# Designing a minibinder for 8-oxo-dGTP diphosphatase

The target is 8-oxo-dGTP diphosphatase from Nocardiopsaceae.

Target sequence: MAEHPADDPADDHTGCLVLITDRRGRVLLQLRDDIPGICWPGHWVLPGGRREPGETWAQTAIREVFEETGIRLASVERAEVEPHASERVPPPVFRASFDGDEADLVLGEGQELRFVHPDGDLPEPIPPHIRHYIARRTASAEA

Starting binder sequence: QTLLQELYNSLPRKARKLYEKFMRAKKKGTKKEKDKITKEEVKEFKELLEKHVKEKGIPPEQAKELIELLDEYLKQ

Here is the predicted structure of the unmutated complex.
Amino acid sequence: MAEHPADDPADDHTGCLVLITDRRGRVLLQLRDDIPGICWPGHWVLPGGRREPGETWAQTAIREVFEETGIRLASVERAEVEPHASERVPPPVFRASFDGDEADLVLGEGQELRFVHPDGDLPEPIPPHIRHYIARRTASAEA
Amino acid sequence: QTLLQELYNSLPRKARKLYEKFMRAKKKGTKKEKDKITKEEVKEFKELLEKHVKEKGIPPEQAKELIELLDEYLKQ
């Protein structure tokens, strides 16, 4: 039997992304597991993930960040950034501030967590859309 | 996008997390607690995978190799 042809748009496999910055202007990246079948295996990405039934995207962002990094965010701000040209379905992108102790991070998923200086040498490999969002971490909508 | 990637993406969240845990546990040198998997978790993943394959009408050959790996782990 073939898979159901009418994929539910609400079941889109897109996950949110969270730009977490610390007081020094560094951005938190996660090195994904290098396993077959997942997206971007073994690449440095932003924390985030797919929505659960009944969640808002903000709730998803907060839950996924805690699960993956141990950081408890009280809130997140939706970022109004242009998606990368390679992204057919733009992810929800959020911003959040981290003012805790880096030593208290908990690697809940992936191979490594690292705060990086976004204008310095970024770790490799890193997907183009992640570079795109890091570069736009402080962008604001102009009205 | 491979057939394995398509299968993974179609799985419910719990099954996806168990897939990841299983695949991490297969890697040599796995030392972190988060990277270990129990036989009970592997049994649960197999049940979720088989239910999913049946309910979504996924061709059995698409999941065959993964199911064989799970069965091999359970026989250890």

Every structure and every change in binding described here comes from computation, not measurement.

## Design 1: E20H, K32E and Q62M

Scoring E20H, K32E and Q62M together suggests better binding than the starting design. On the binder's second helix, E20 sits close to the target's E109, another negative charge. H20 removes that likely repulsion, keeps the contact with target I35, and adds packing on target I38 and a hydrogen bond to target D33.

K32E gives up a contact with target L107, while position 62 makes no steady contact either way. Histidine is the likeliest contributor, though it is not tested alone. All three mutations carry forward.

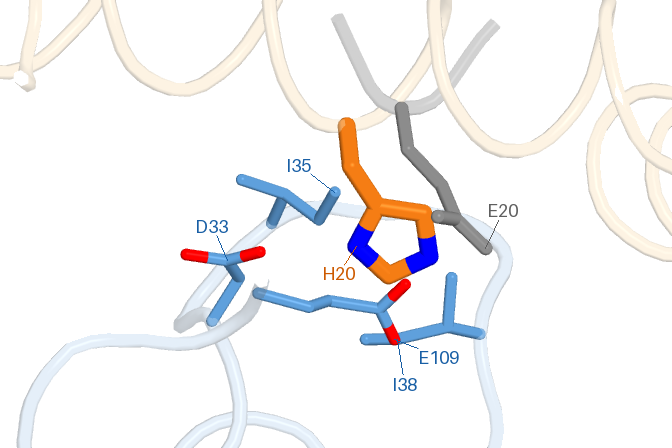
E20H beside target D33, I35, I38 and E109, with the old side chain gray, the new one orange and target residues blue. Each close-up shows one of several predicted models, with close polar atoms joined by dashes; the text counts only contacts that most of the models share.

## Design 2: Q5E, H20Y and K28P

The predicted grip of the Q5E, H20Y and K28P variant loosens sharply, so it is dropped. Y20 keeps histidine's partners and E5 still rests on target G37, but the salt bridges from K17 to target E67 and K27 to target D34 disappear. Proline may distort the second helix, or the larger ring may shift it.

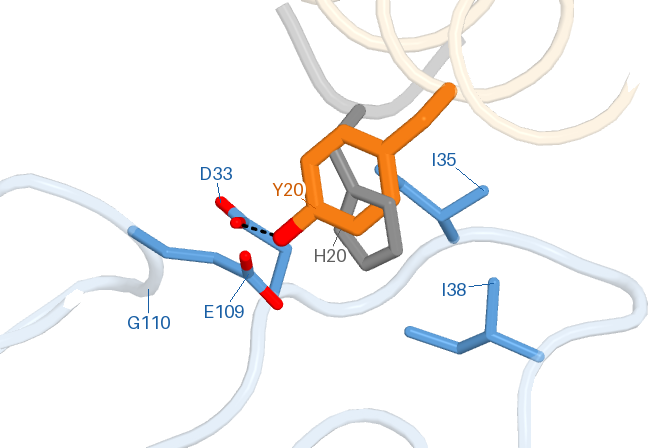
H20Y among target D33, I35, I38 and E109.

## Design 3: R13K

In terms of predicted binding, R13K is neither a gain nor a loss against the best design so far. Arginine packs against target E52 and pairs with target E67, while lysine forms salt bridges with both and with target E64. Binder R16 and K17 each lose a bridge, suggesting that the charges mostly trade partners. R13 stays.

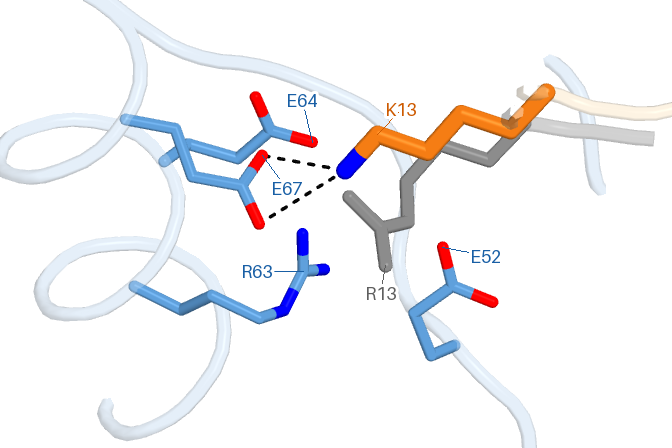
R13K near target E52, R63, E64 and E67.

## Design 4: E47K

The modelled interface after E47K is plausibly as stable as before. Neither side chain at this third-helix position steadily touches the target, which probably explains why reversing the charge matters little. E47 stays.

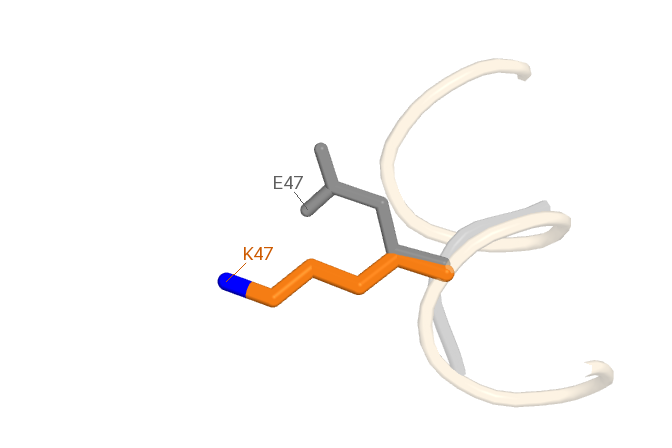
E47K, with no target residue near enough to draw.

## Design 5: Q5M, Y19L and R24K

Q5M, Y19L and R24K are predicted to make the binder far less potent, and are not kept. On the second helix, Y19 lies against target I35 and hydrogen-bonds to the backbone of target P36. Leucine does neither. Since M5 still meets target G37 and K24 preserves the salt bridge to target D33, losing tyrosine is the leading suspect.

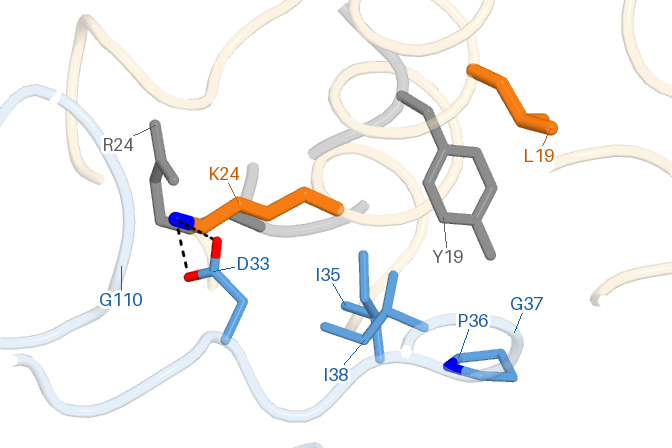
R24K and Y19L beside target D33, I35 and P36.

## Design 6: Q5E, M62R and K75S

Scoring Q5E, M62R and K75S suggests roughly unchanged binding, and none is adopted. E5 sits against target G37 as glutamine does, and the other two positions, on the fourth helix, have no steady target contact. This makes Q5E an unlikely cause of the drop in design 2.

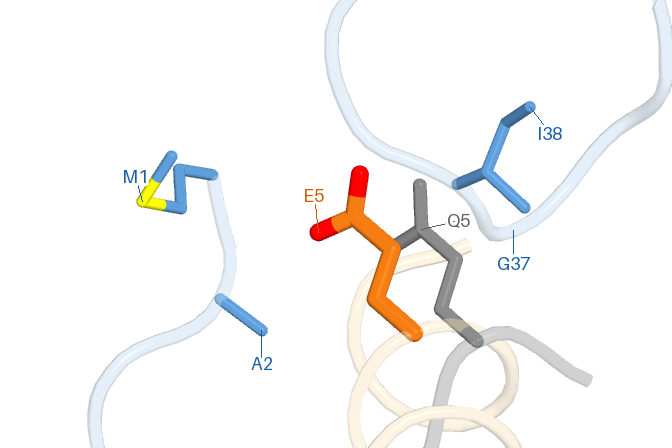
Q5E near target G37 and I38.

## Design 7: R16S, Y19F and R24P

With R16S, Y19F and R24P, the computed grip loosens greatly, and the design is discarded. The binder cannot be placed reliably, so its new contacts are unknown. Chemically, serine cannot replace R16's salt bridge to target E52, and phenylalanine lacks the hydroxyl that bonds to target P36. Proline removes the charge paired with target D33 and may bend the helix.

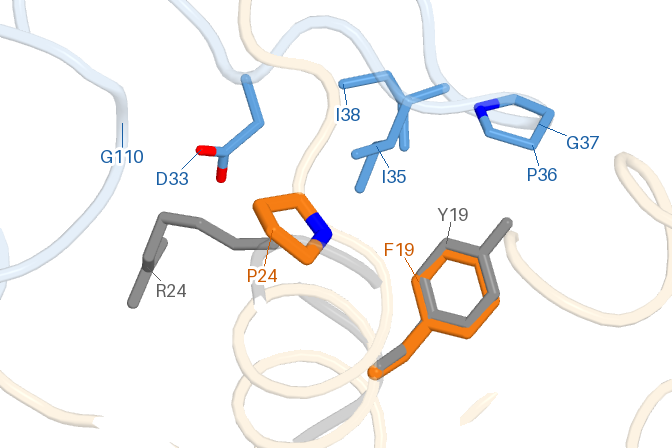
Y19F and R24P laid onto the earlier design's pose, near target D33, I35 and P36.

## Design 8: E6Q, H20R and E32K

For predicted binding, E6Q, H20R and E32K come out level with the best design so far and are left behind. R20 still packs against target I35 and I38, exchanging the hydrogen bond to target D33 for a salt bridge with target E109. K32 regains target L107, and Q6 has no steady partner. Binder K17 loses target E109 and Y19 loses target I35, perhaps cancelling the gains.

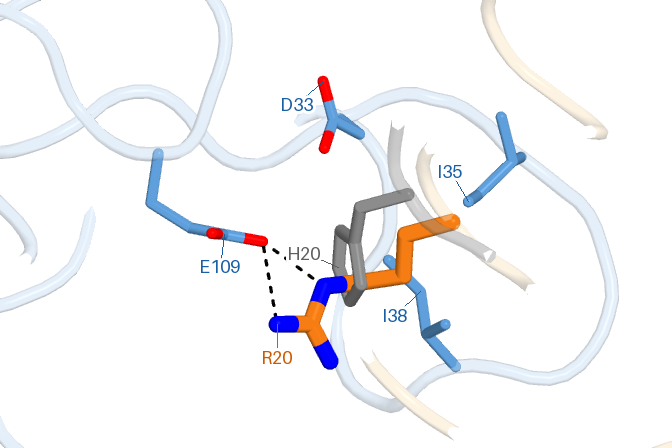
H20R among target D33, I35, I38 and E109.

## Design 9: L4V, R13K and H20L

After L4V, R13K and H20L, the modelled interface is plausibly much less stable, so none is kept. V4 retains the contacts with target P36 and G37, and R13K alone is neutral. Suspicion falls on L20, which loses target I38 and the hydrogen bond to target D33, and puts a nonpolar group against target E109.

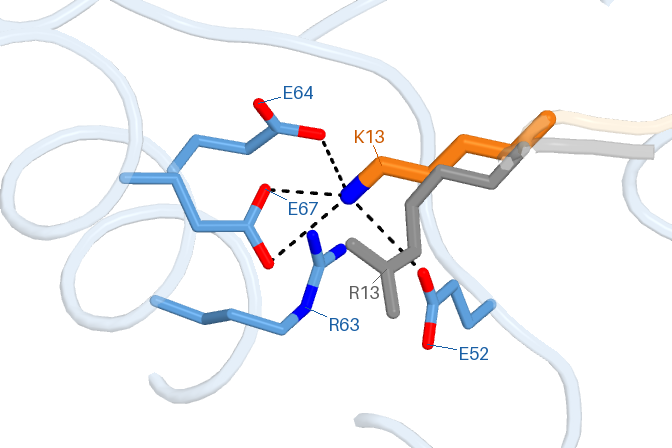
R13K in this variant, with target E52, R63, E64 and E67.

## Design 10: Q5R, K28Q and K34L

Q5R, K28Q and K34L are expected to leave the binder about equally potent, and are not adopted. R5 touches target C39 as well as G37. The two lysines only graze target Q111 and L107, respectively, so there is probably little to lose by replacing them here.

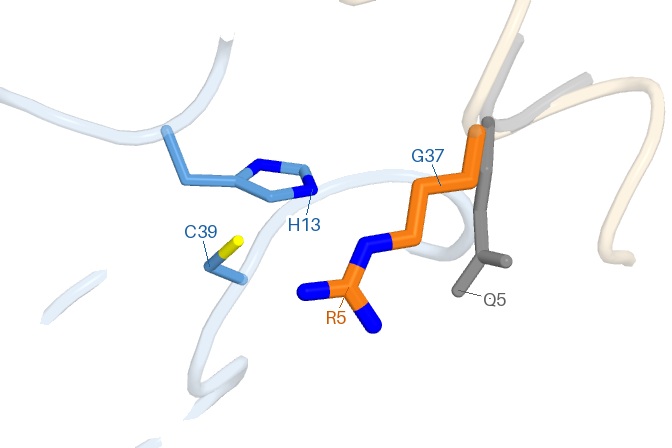
Q5R near target H13, G37 and C39.

## Design 11: R16D

Scoring R16D suggests far poorer binding, so R16 stays. An acid might seem a natural partner for nearby target R50. Yet the binder's long arginine packs against that residue despite their like charges, and forms a salt bridge with target E52. Short aspartate hardly reaches R50 and loses the bridge. Binder L4 also loses target P36 and G37, suggesting that the first helix shifts.

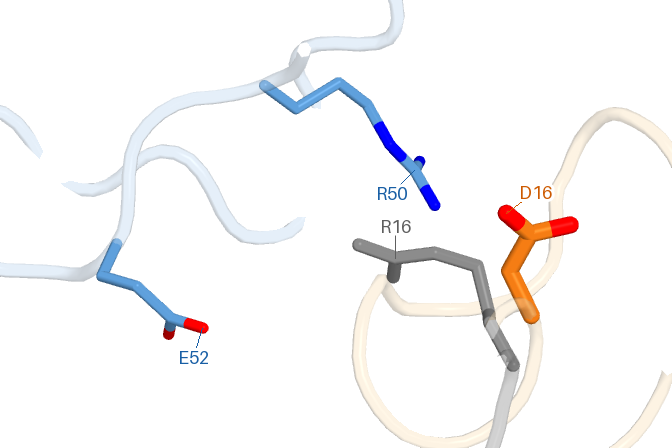
R16D beside target R50 and E52.

## Design 12: R24N

The predicted grip of the R24N variant tightens, making it the best design so far. On the second helix, a salt bridge to target D33 becomes a hydrogen bond. Meanwhile, binder loop residue K34 gains packing against target L107, G108 and E109. The smaller asparagine may let that loop settle closer while still providing a polar partner for the acid.

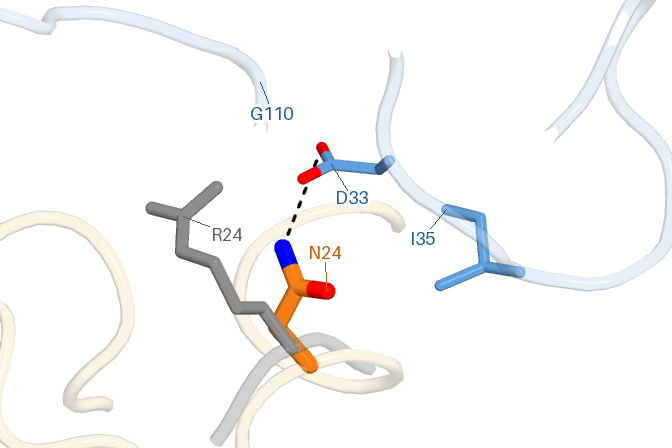
R24N near target D33, I35 and G110.

## Design 13: N9M, Y19L and H20E

In predicted binding, N9M, Y19L and H20E are a large step backward and are dropped. No dependable bound structure emerges to explain this. Y19L removes the hydroxyl that bonds to target P36, and H20E returns an acid to the position facing target D33 and E109. What happens to N9's backbone hydrogen bond with target R50 is unknown.

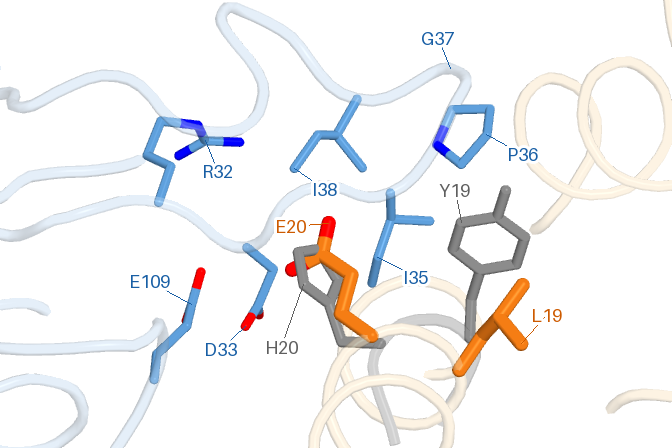
H20E and Y19L with target D33, I35, P36 and E109.

## Design 14: R13H, Y19L and N24H

The interface after R13H, Y19L and N24H is predicted to be far less stable, and the design is set aside. Its placement is too uncertain to read contacts from. Besides the loss of tyrosine, a short, mostly neutral histidine probably cannot maintain R13's salt bridge to target E67. The effect of N24H cannot be separated out.

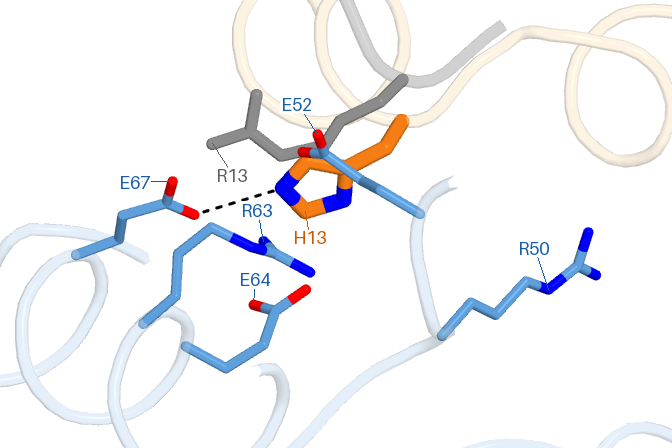
R13H with target R50, E52, R63, E64 and E67.

## Design 15: L4F, R16A and M23V

By prediction, L4F, R16A and M23V may render the binder much less potent, so none carries forward. F4 and V23 both lose contact with target P36, and A16 only brushes target R50. Reduced packing at both patches could explain the drop.

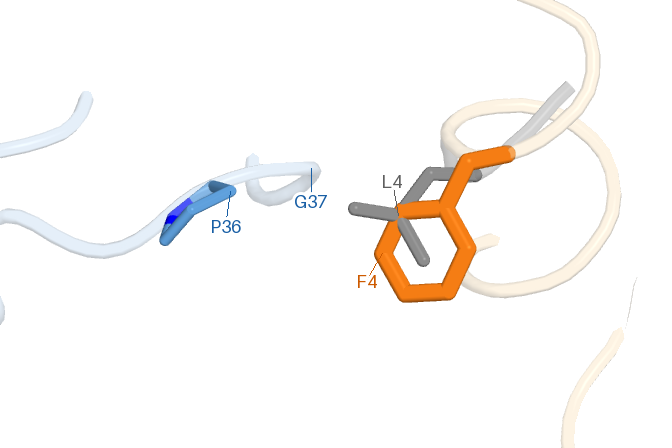
L4F beside target P36 and G37.

## Design 16: K56M

Scoring K56M suggests essentially unchanged binding. Neither lysine nor methionine at this third-helix position makes a lasting contact with the target, and K56 stays.

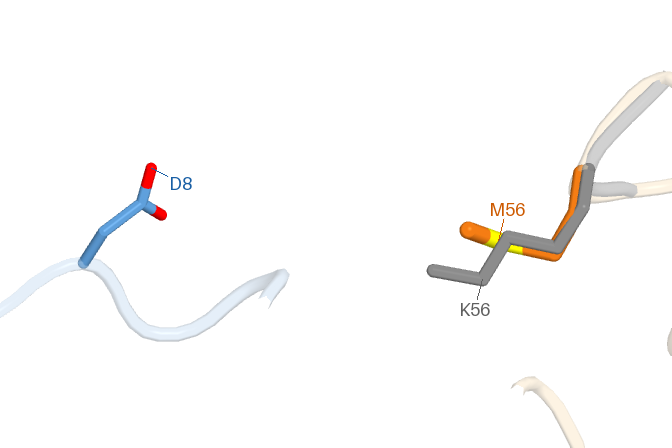
K56M with target D8.

## Design 17: R13H, K17Y and H20I

The computed grip of the R13H, K17Y and H20I variant loosens greatly, and it is rejected. Binder position 13 loses its salt bridge to target E67, and position 17 loses those to target E67 and E109. I20 holds only target I35. Together, the mutations strip away polar partners for an acidic surface, a likely reason for the loss.

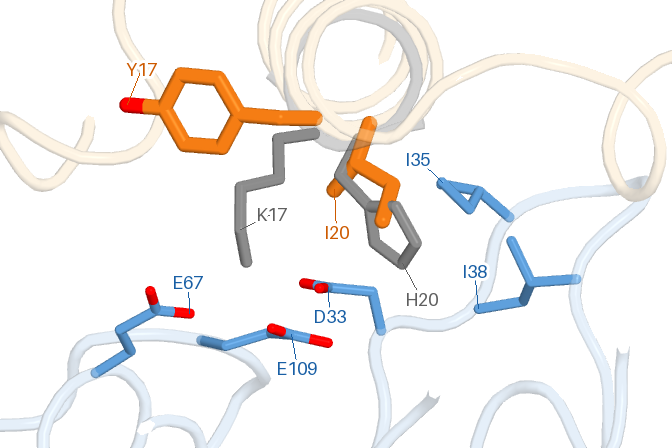
H20I and K17Y among target D33, I35, I38, E67 and E109.

## Design 18: E6Q, A15M and K27V

In terms of predicted binding, E6Q, A15M and K27V improve on the best design so far, and all are kept. None of the new side chains steadily touches the target. Binder K28 takes over K27's hydrogen bond to the backbone of target D34, while K17 loses its bridge to target E109. These contacts do not explain the gain.

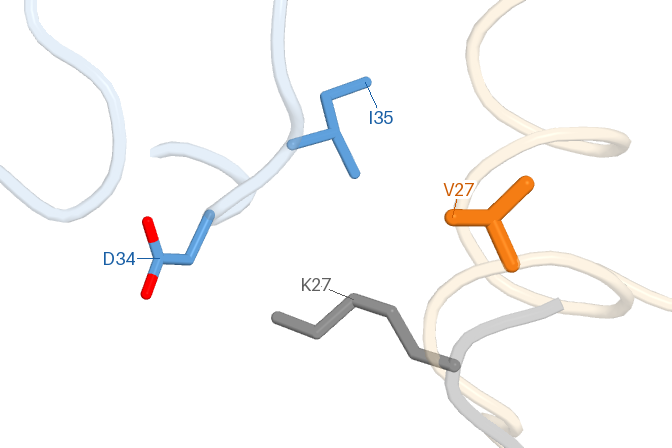
K27V near target D34 and I35.

## The final design

Design 18 is the best overall, with far better predicted binding than the start and a confidently modelled interface. It carries E6Q, A15M, E20H, R24N, K27V, K32E and Q62M.

Final binder sequence: QTLLQQLYNSLPRKMRKLYHKFMNAKVKGTKEEKDKITKEEVKEFKELLEKHVKEKGIPPEMAKELIELLDEYLKQ

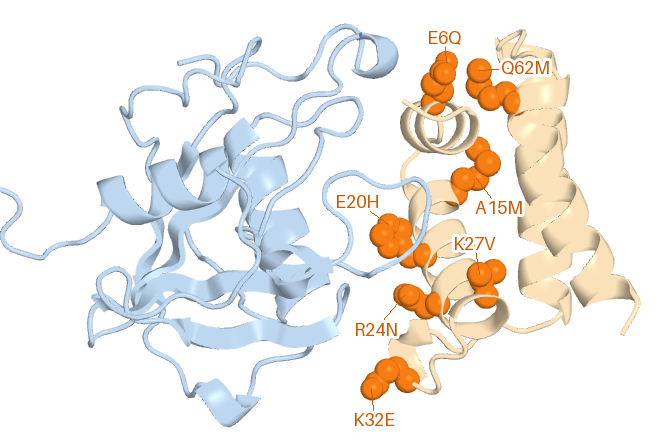
The final complex, with the target pale blue, the binder pale orange and side chains that differ from the start as orange spheres.

## What this target wants from a binder

The predictions favor close packing around the target loop from D33 to I38. Binder L4, Y8 and M23 supply nonpolar surface, and Y19 adds a ring with a hydrogen-bonding hydroxyl. Every design replacing Y19 fares far worse, although none changes it alone.

At binder position 20, they favor a side chain that both packs and partners an acid: histidine, with arginine apparently tolerated. At 24, asparagine outperforms arginine, perhaps by helping binder K34 reach the target's L107 to G110 loop.

They also favor long, positive side chains facing target E52 and E67: arginine or lysine at binder position 13, arginine at 16 and, less certainly, lysine at 17. Binder positions 5, 47 and 56 appear more forgiving.

The clearest thing to avoid is aspartate at 16. With less certainty, because the mutations come in groups, the predictions also disfavor other short residues there, histidine at 13, acidic or purely nonpolar residues at 20, and proline in the second helix.